Mutational analysis of a minibinder against a DUF4142 protein from Cupriavidus

A leucine in a loop, set among helical residues that are mostly charged or polar, is the most distinctive feature of the site studied here. The target is a DUF4142 domain-containing protein from Cupriavidus, and the binder is a helical minibinder of 67 residues. All structures and effects described here are unverified predictions from a structural model.

Target sequence: MPFDARQPARTGRHARTALAAMLLCLTTTGLYAAPPAGDVDFMNKAAQAGQMEIDASKLAESKAASGTVKRFASQMLQDHRAAAEDLKRLATAKEVQLPTTPSPDDQKKLEAMGALQGASFDKQYASEVGVKAHNDAVALFRKAASDARDNDVRAFAKKTLPTLEHHLESAKKMASEVSR

Starting binder sequence: MAEMTDDDRAYLRRLLEANGLSDADDEDIEAAFQFFQTFANADVFDDQDLADFLADVFIDQLRDERQ

A model of the two together, with the target as the first chain:
Amino acid sequence: MPFDARQPARTGRHARTALAAMLLCLTTTGLYAAPPAGDVDFMNKAAQAGQMEIDASKLAESKAASGTVKRFASQMLQDHRAAAEDLKRLATAKEVQLPTTPSPDDQKKLEAMGALQGASFDKQYASEVGVKAHNDAVALFRKAASDARDNDVRAFAKKTLPTLEHHLESAKKMASEVSR
Amino acid sequence: MAEMTDDDRAYLRRLLEANGLSDADDEDIEAAFQFFQTFANADVFDDQDLADFLADVFIDQLRDERQ
């Protein structure tokens, strides 16, 4: 019998501690379950919608004629960039890869808006990006604030929803002003 | 891309009328077809929201050019 049972206590504690630490590391890598598919779908749609708001509002800062549109766009850049950073942190913690561009349809809308100038740009920005997109975003976030199964995804939706509701109110006032 | 079908032409005429251009002539319809192909493939006609948006943009541009 080549090993000494009296020494296993020291060697065993260090070996068991090292082995337990290795097993804990291996098991902890398996504990990060992805959120349910419905929650991931919300995160993807939220990322794409937020990127549309950022990209359209960058375009508005250079192409808008109305001071009201420029001020709204500046607020959209500030608030949607903050929301995008929150969503990115959430996605990293959940090991979810997010899209970094608007949806393909929204990319086409951005290209078409880029062909407009002055009052025509202001009208389409206010109606499409201001009102319509925020109506859709409010609906999306209300559903996730109620129905998201992951607690952190639901909390993100609840936190962001009041900002989107305020944006929608401001967007309606802006749209009314530029259509006159 | 250059091939507008009769169904495409009829659809575009209805789409432009629904978005406020009720007197589109054949030249307007051809211009609209070229505009839509620039931003979307044939599948744009299956997405009513995108089609309505692009129709609005096209009509605004057309009215600006006529001013």

The loop leucine is the target's Leu116. The starting binder meets the site mainly through its fourth helix, which runs from Asp49, near the target's Lys109 and Lys132, to Asp64, near the target's Ser120. Each round mutates the binder and is compared with the parent, the best design up to that point.

Round 1. As a result of D60L, predicted affinity increases. In the fourth helix, Asp60 forms a salt bridge with the target's Lys123 and a hydrogen bond to its Gln124, whereas Leu60 packs against the target's Leu116 and Ser120. Covering the loop leucine with a nonpolar side chain appears to be worth more than these polar bonds, which must compete with water. The variant becomes the parent.

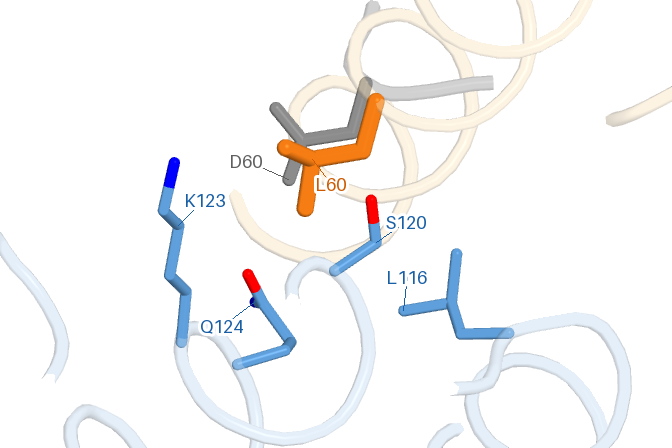
D60L beside the target's Leu116, Ser120, Lys123 and Gln124, with the old side chain in gray, the new one in orange and target residues in blue. Only one of the repeated predictions is pictured each time, with dashes for its possible hydrogen bonds; a bond that most other predictions lack is treated as absent in the text.

Round 2. The predicted change in binding for F39A+L60A is a large decrease. In the parent, Phe39 of the second helix rests on the target's Glu111 and Ala112, while Leu60 covers its Leu116. With both cut back to methyl groups, the model finds no reliable placement for the binder. Lost packing is the likely cause, although it cannot be apportioned between the positions. The parent is retained.

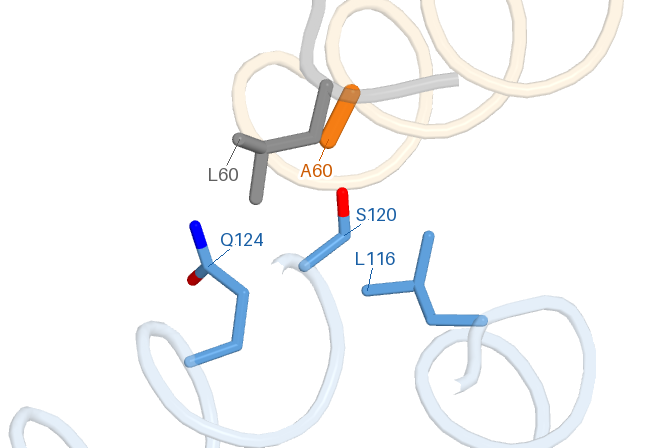
L60A with the target's Leu116, Ser120 and Gln124.

Round 3. According to the prediction, F53Y+V57I makes the binder worse at holding the target. Phe53, in the fourth helix, lies against the target's Lys109, Met113, Gln124 and Glu128. Tyr53 adds a hydrogen bond to the Lys109 backbone but loses Met113. One turn along, Ile57 keeps the contacts of Val57 with the target's Ala112, Leu116 and Gln124. The hydroxyl may draw the ring away from the methionine, or the larger isoleucine may crowd the interface. Neither mutation is kept.

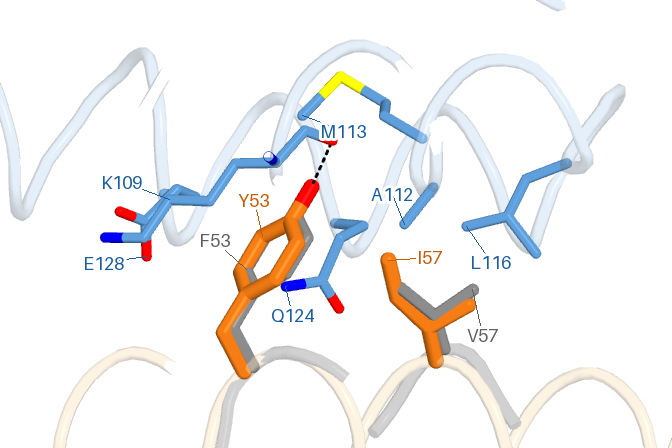
F53Y+V57I with the target's Lys109, Ala112, Met113, Leu116, Gln124 and Glu128.

Round 4. Under the Q61N variant, interaction with the target is expected to be essentially unaffected. Gln61, late in the fourth helix, hydrogen-bonds to the backbone of the target's Ala115, while the shorter Asn61 only grazes Ala115 and Leu116. That bond therefore seems to contribute little, and the parent stands.

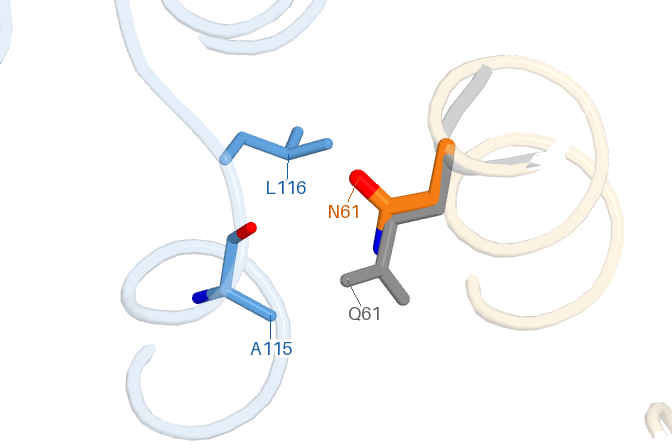
Q61N with the target's Ala115 and Leu116.

Round 5. Against the target, the L54Q variant is predicted to perform far worse than the parent. Leu54 of the fourth helix makes only marginal contact with the target's Ala112, yet the glutamine variant has no dependable docked position. So small a contact does not explain the loss. Possibly the leucine supports the binder's own hydrophobic core, where an amide would be poorly accommodated. The mutation is discarded.

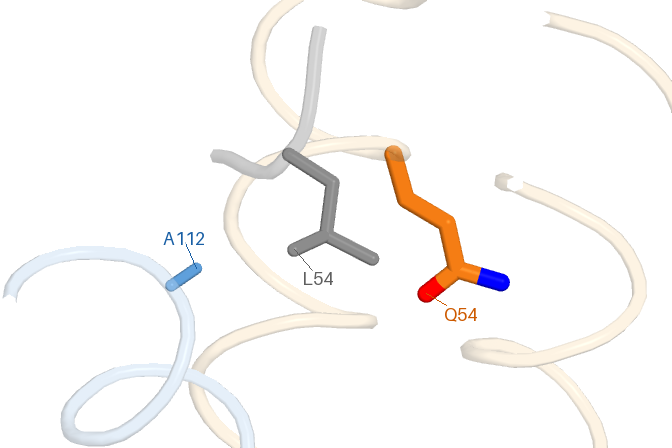
L54Q, superposed on the parent's pose, with the target's Ala112.

Round 6. With F39E+F53N, predicted affinity falls steeply. The rings that pack on the target's Ala112 and Met113, respectively, both give way to polar groups, and no convincing complex is modelled. Glu39 would also bring a negative charge close to the target's Glu111. Either mutation could be responsible, and neither is carried forward.

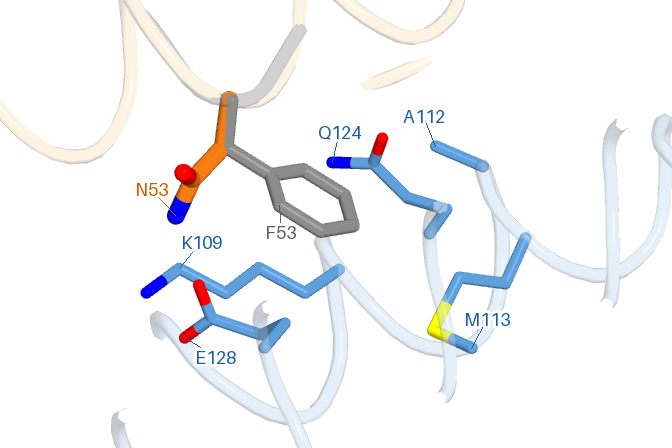
F53N, superposed on the parent's pose, with the target's Lys109, Ala112, Met113, Gln124 and Glu128.

Round 7. For F53L+D56N, the computed change in binding is a large decrease. Leucine preserves the nonpolar character of position 53 but lacks the broad ring that spans the target's Lys109, Met113, Gln124 and Glu128. Asp56, a turn away, scarcely reaches the target's Gln124. The variant cannot be placed with confidence, and the ring is the likelier cause, though it is not isolated. The parent is unchanged.

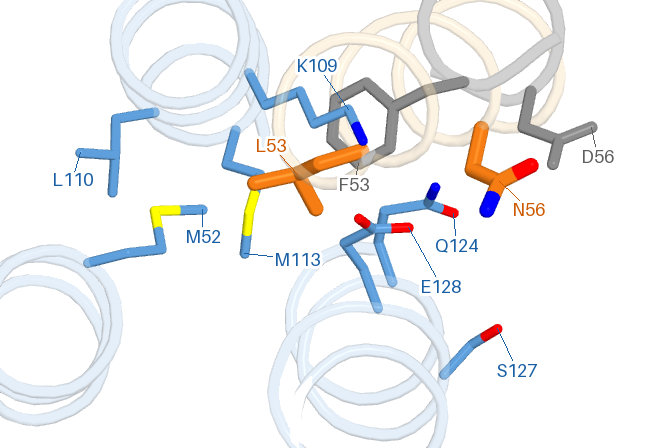
F53L+D56N, superposed on the parent's pose, with the target's Met52, Lys109, Leu110, Met113, Gln124, Ser127 and Glu128.

Round 8. The model indicates that D49R+F53L leaves the binder much worse at holding the target. Asp49 forms salt bridges with the target's Lys109 and Lys132, despite lying near its Glu128. Arginine would face those lysines with a like charge, and no reliable complex emerges. Because F53L also features in the previous loss, the cost of the charge reversal alone is unknown. Both mutations are dropped.

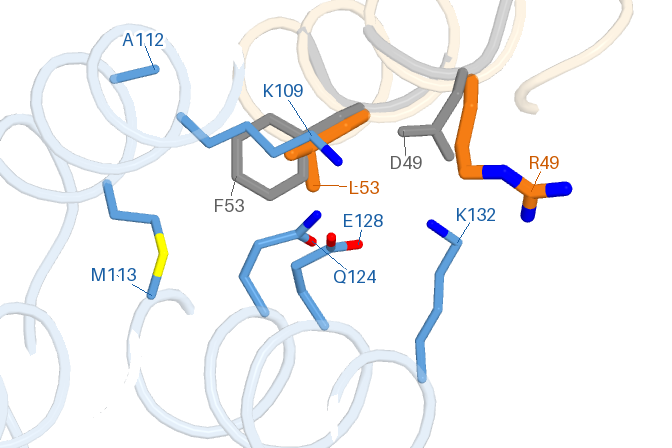
D49R+F53L, superposed on the parent's pose, with the target's Lys109, Ala112, Met113, Gln124, Glu128 and Lys132.

Round 9. Under Q61P+D64R, interaction with the target is predicted to be strongly disfavoured. The parent's hydrogen bonds from Gln61 to the target's Ala115 and from Asp64 to its Ser120 are replaced by no well-defined binding mode. Since round 4 shows the former bond to be dispensable, more plausible causes are distortion of the helix by proline, or an arginine that suits Ser120 and the nearby Lys123 poorly. The parent remains.

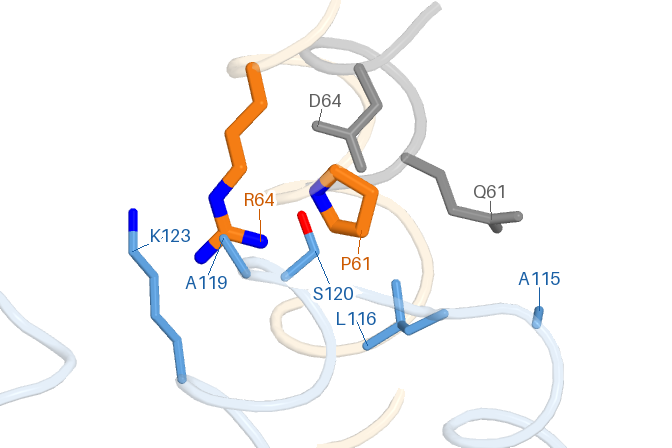
Q61P+D64R, superposed on the parent's pose, with the target's Ala115, Leu116, Ala119, Ser120 and Lys123.

Round 10. The L60N variant performs worse than the parent in the prediction. Asn60 gives up the packing on the target's Leu116 and Ser120 and only brushes its Lys123 and Gln124. The binder's Val57 also loses the target's Ala112, and a new hydrogen bond from the binder's Asp56 to Gln124 does not compensate. Together with round 1, this suggests that position 60 needs nonpolar bulk. Leu60 stays.

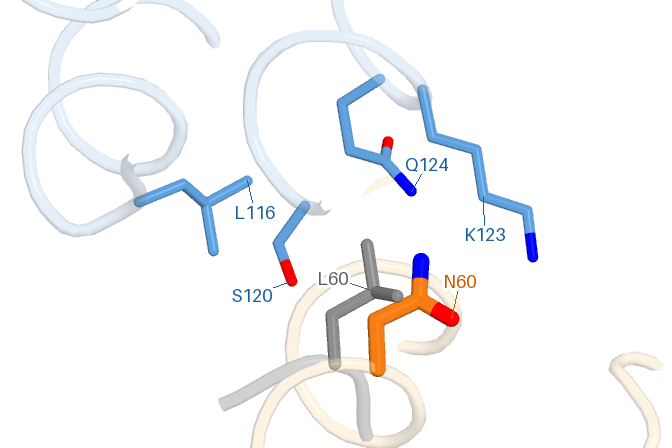
L60N with the target's Leu116, Ser120, Lys123 and Gln124.

Round 11. As a result of F39Y+D56Q, modelled affinity rises. Tyr39 packs on the target's Glu111 and Ala112 just as the phenylalanine does. Gln56, longer than aspartate and uncharged, turns a marginal contact with the target's Gln124 into a hydrogen bond. That bond is the visible gain, but the mutations are not tested separately. Both enter the new parent.

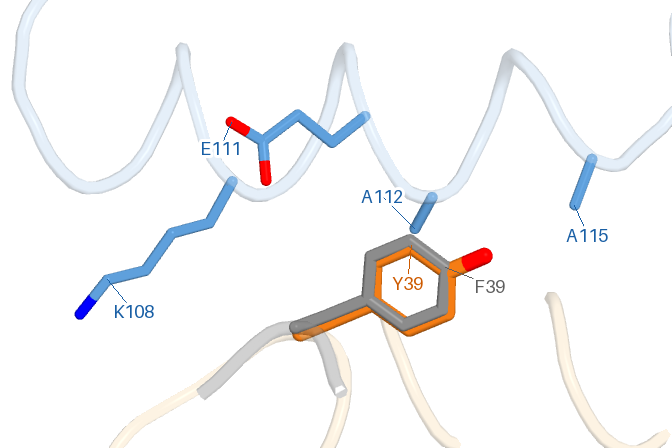
F39Y with the target's Lys108, Glu111, Ala112 and Ala115.

Round 12. The predicted change in binding for L54M is negligible. Where Leu54 just reaches the target's Ala112, the flexible Met54 packs on both Ala112 and Lys108, while the binder's Leu60 loses contact with the target's Ser120. The tolerance of methionine, in contrast to glutamine, suggests that hydrophobicity matters more here than exact shape. Leu54 is retained.

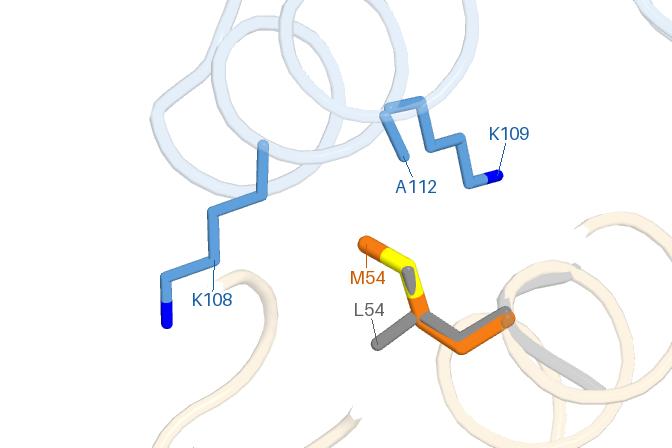
L54M with the target's Lys108, Lys109 and Ala112.

Round 13. According to the prediction, Y39L+L60D makes the binder far worse at holding the target. The variant gives up the ring over the target's Glu111 and Ala112 and the leucine against its Leu116, Ser120 and Gln124, and its placement becomes uncertain. The starting design docks with Asp60, so losing the ring probably adds to the known cost of that reversion. The parent is kept.

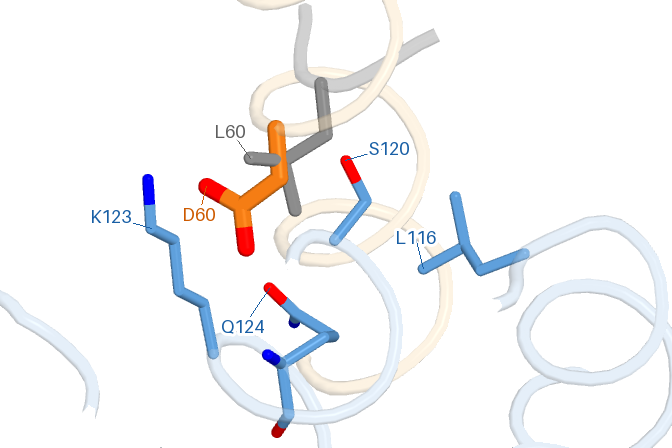
L60D, superposed on the parent's pose, with the target's Leu116, Ser120, Lys123 and Gln124.

Round 14. Under the Y11F variant, the modelled interaction is about the same. Position 11 lies in the first helix, and neither ring makes a persistent contact with the target, so removing the hydroxyl has little to act on. The mutation is not adopted.

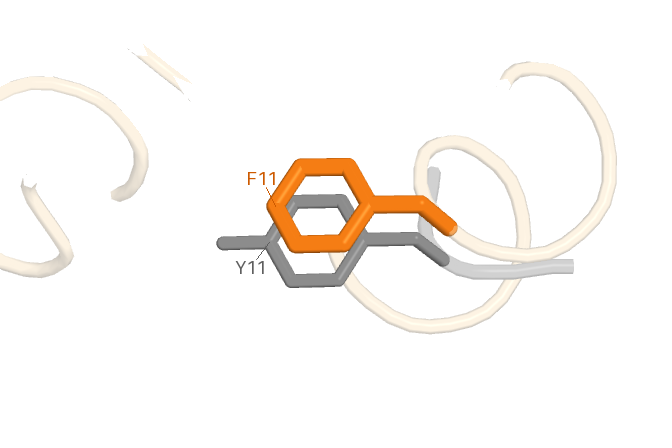
Y11F, with no target residue near enough to be drawn.

Round 15. Against the target, N19E+V44D is predicted to perform better than the parent. Position 19, in the first helix, has no stable target contact before or after. In the third helix, Val44 likewise has none, but Asp44 packs against the target's Lys108 and forms a salt bridge with it, although the target's Asp105 is close. The new ion pair is the likely source of the gain, but an indirect effect of Glu19 cannot be excluded. Both mutations are carried forward.

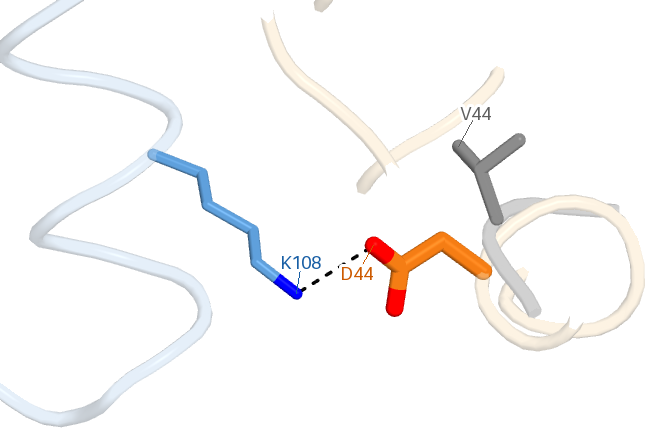
V44D with the target's Lys108.

Round 16. With Q37T, predicted affinity holds roughly level. Neither glutamine nor threonine at this position in the second helix engages the target consistently, which fits the neutral outcome. The parent stands.

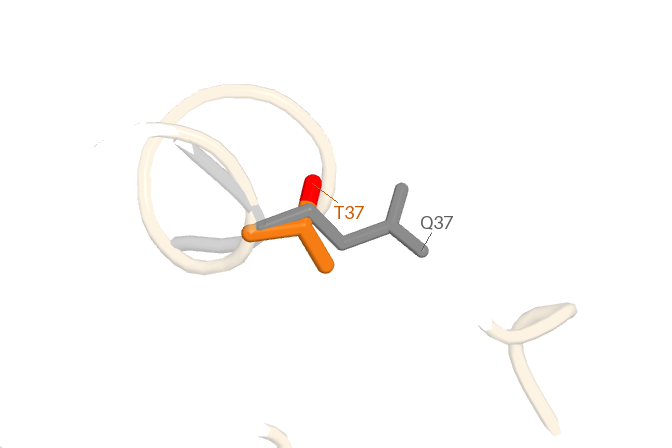
Q37T, with no target residue near enough to be drawn.

The best design is that of round 15, which carries N19E+F39Y+V44D+D56Q+D60L. It is predicted to bind far better than the starting design, and its interface is modelled with confidence.

Final binder sequence: MAEMTDDDRAYLRRLLEAEGLSDADDEDIEAAFQFFQTYANADDFDDQDLADFLAQVFILQLRDERQ

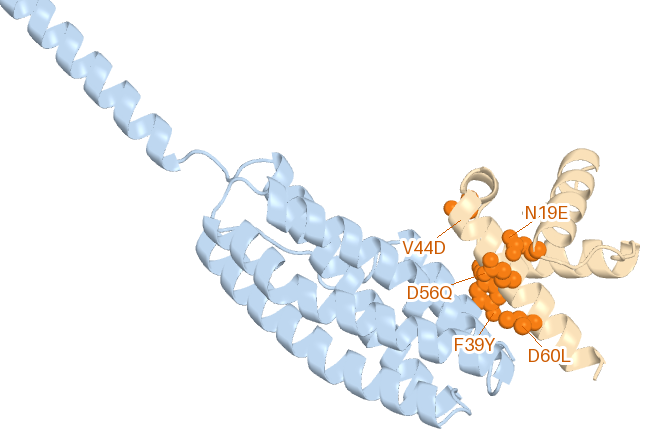
The whole final complex, with the target in pale blue, the binder in pale orange and side chains that differ from the start as orange spheres.

The predictions favour a nonpolar strip along the binder's fourth helix: Leu50 on the target's Lys108 and Lys109, Phe53 on its Met113, and Val57 and Leu60 on its Leu116. Leucine or methionine at binder position 54 and an aromatic ring at 39, over the target's Glu111 and Ala112, complete the packing. Around this strip, the favoured design places aspartates at 44 and 49 to meet the target's lysines, Gln56 against its Gln124 and Asp64 against its Ser120. The predictions weigh most directly against small polar residues at 60 and glutamine at 54. On the evidence of paired mutations only, they also discourage removing the rings at 39 and 53, combining Tyr53 with Ile57, reversing the charge at 49 or 64, and placing proline in the fourth helix.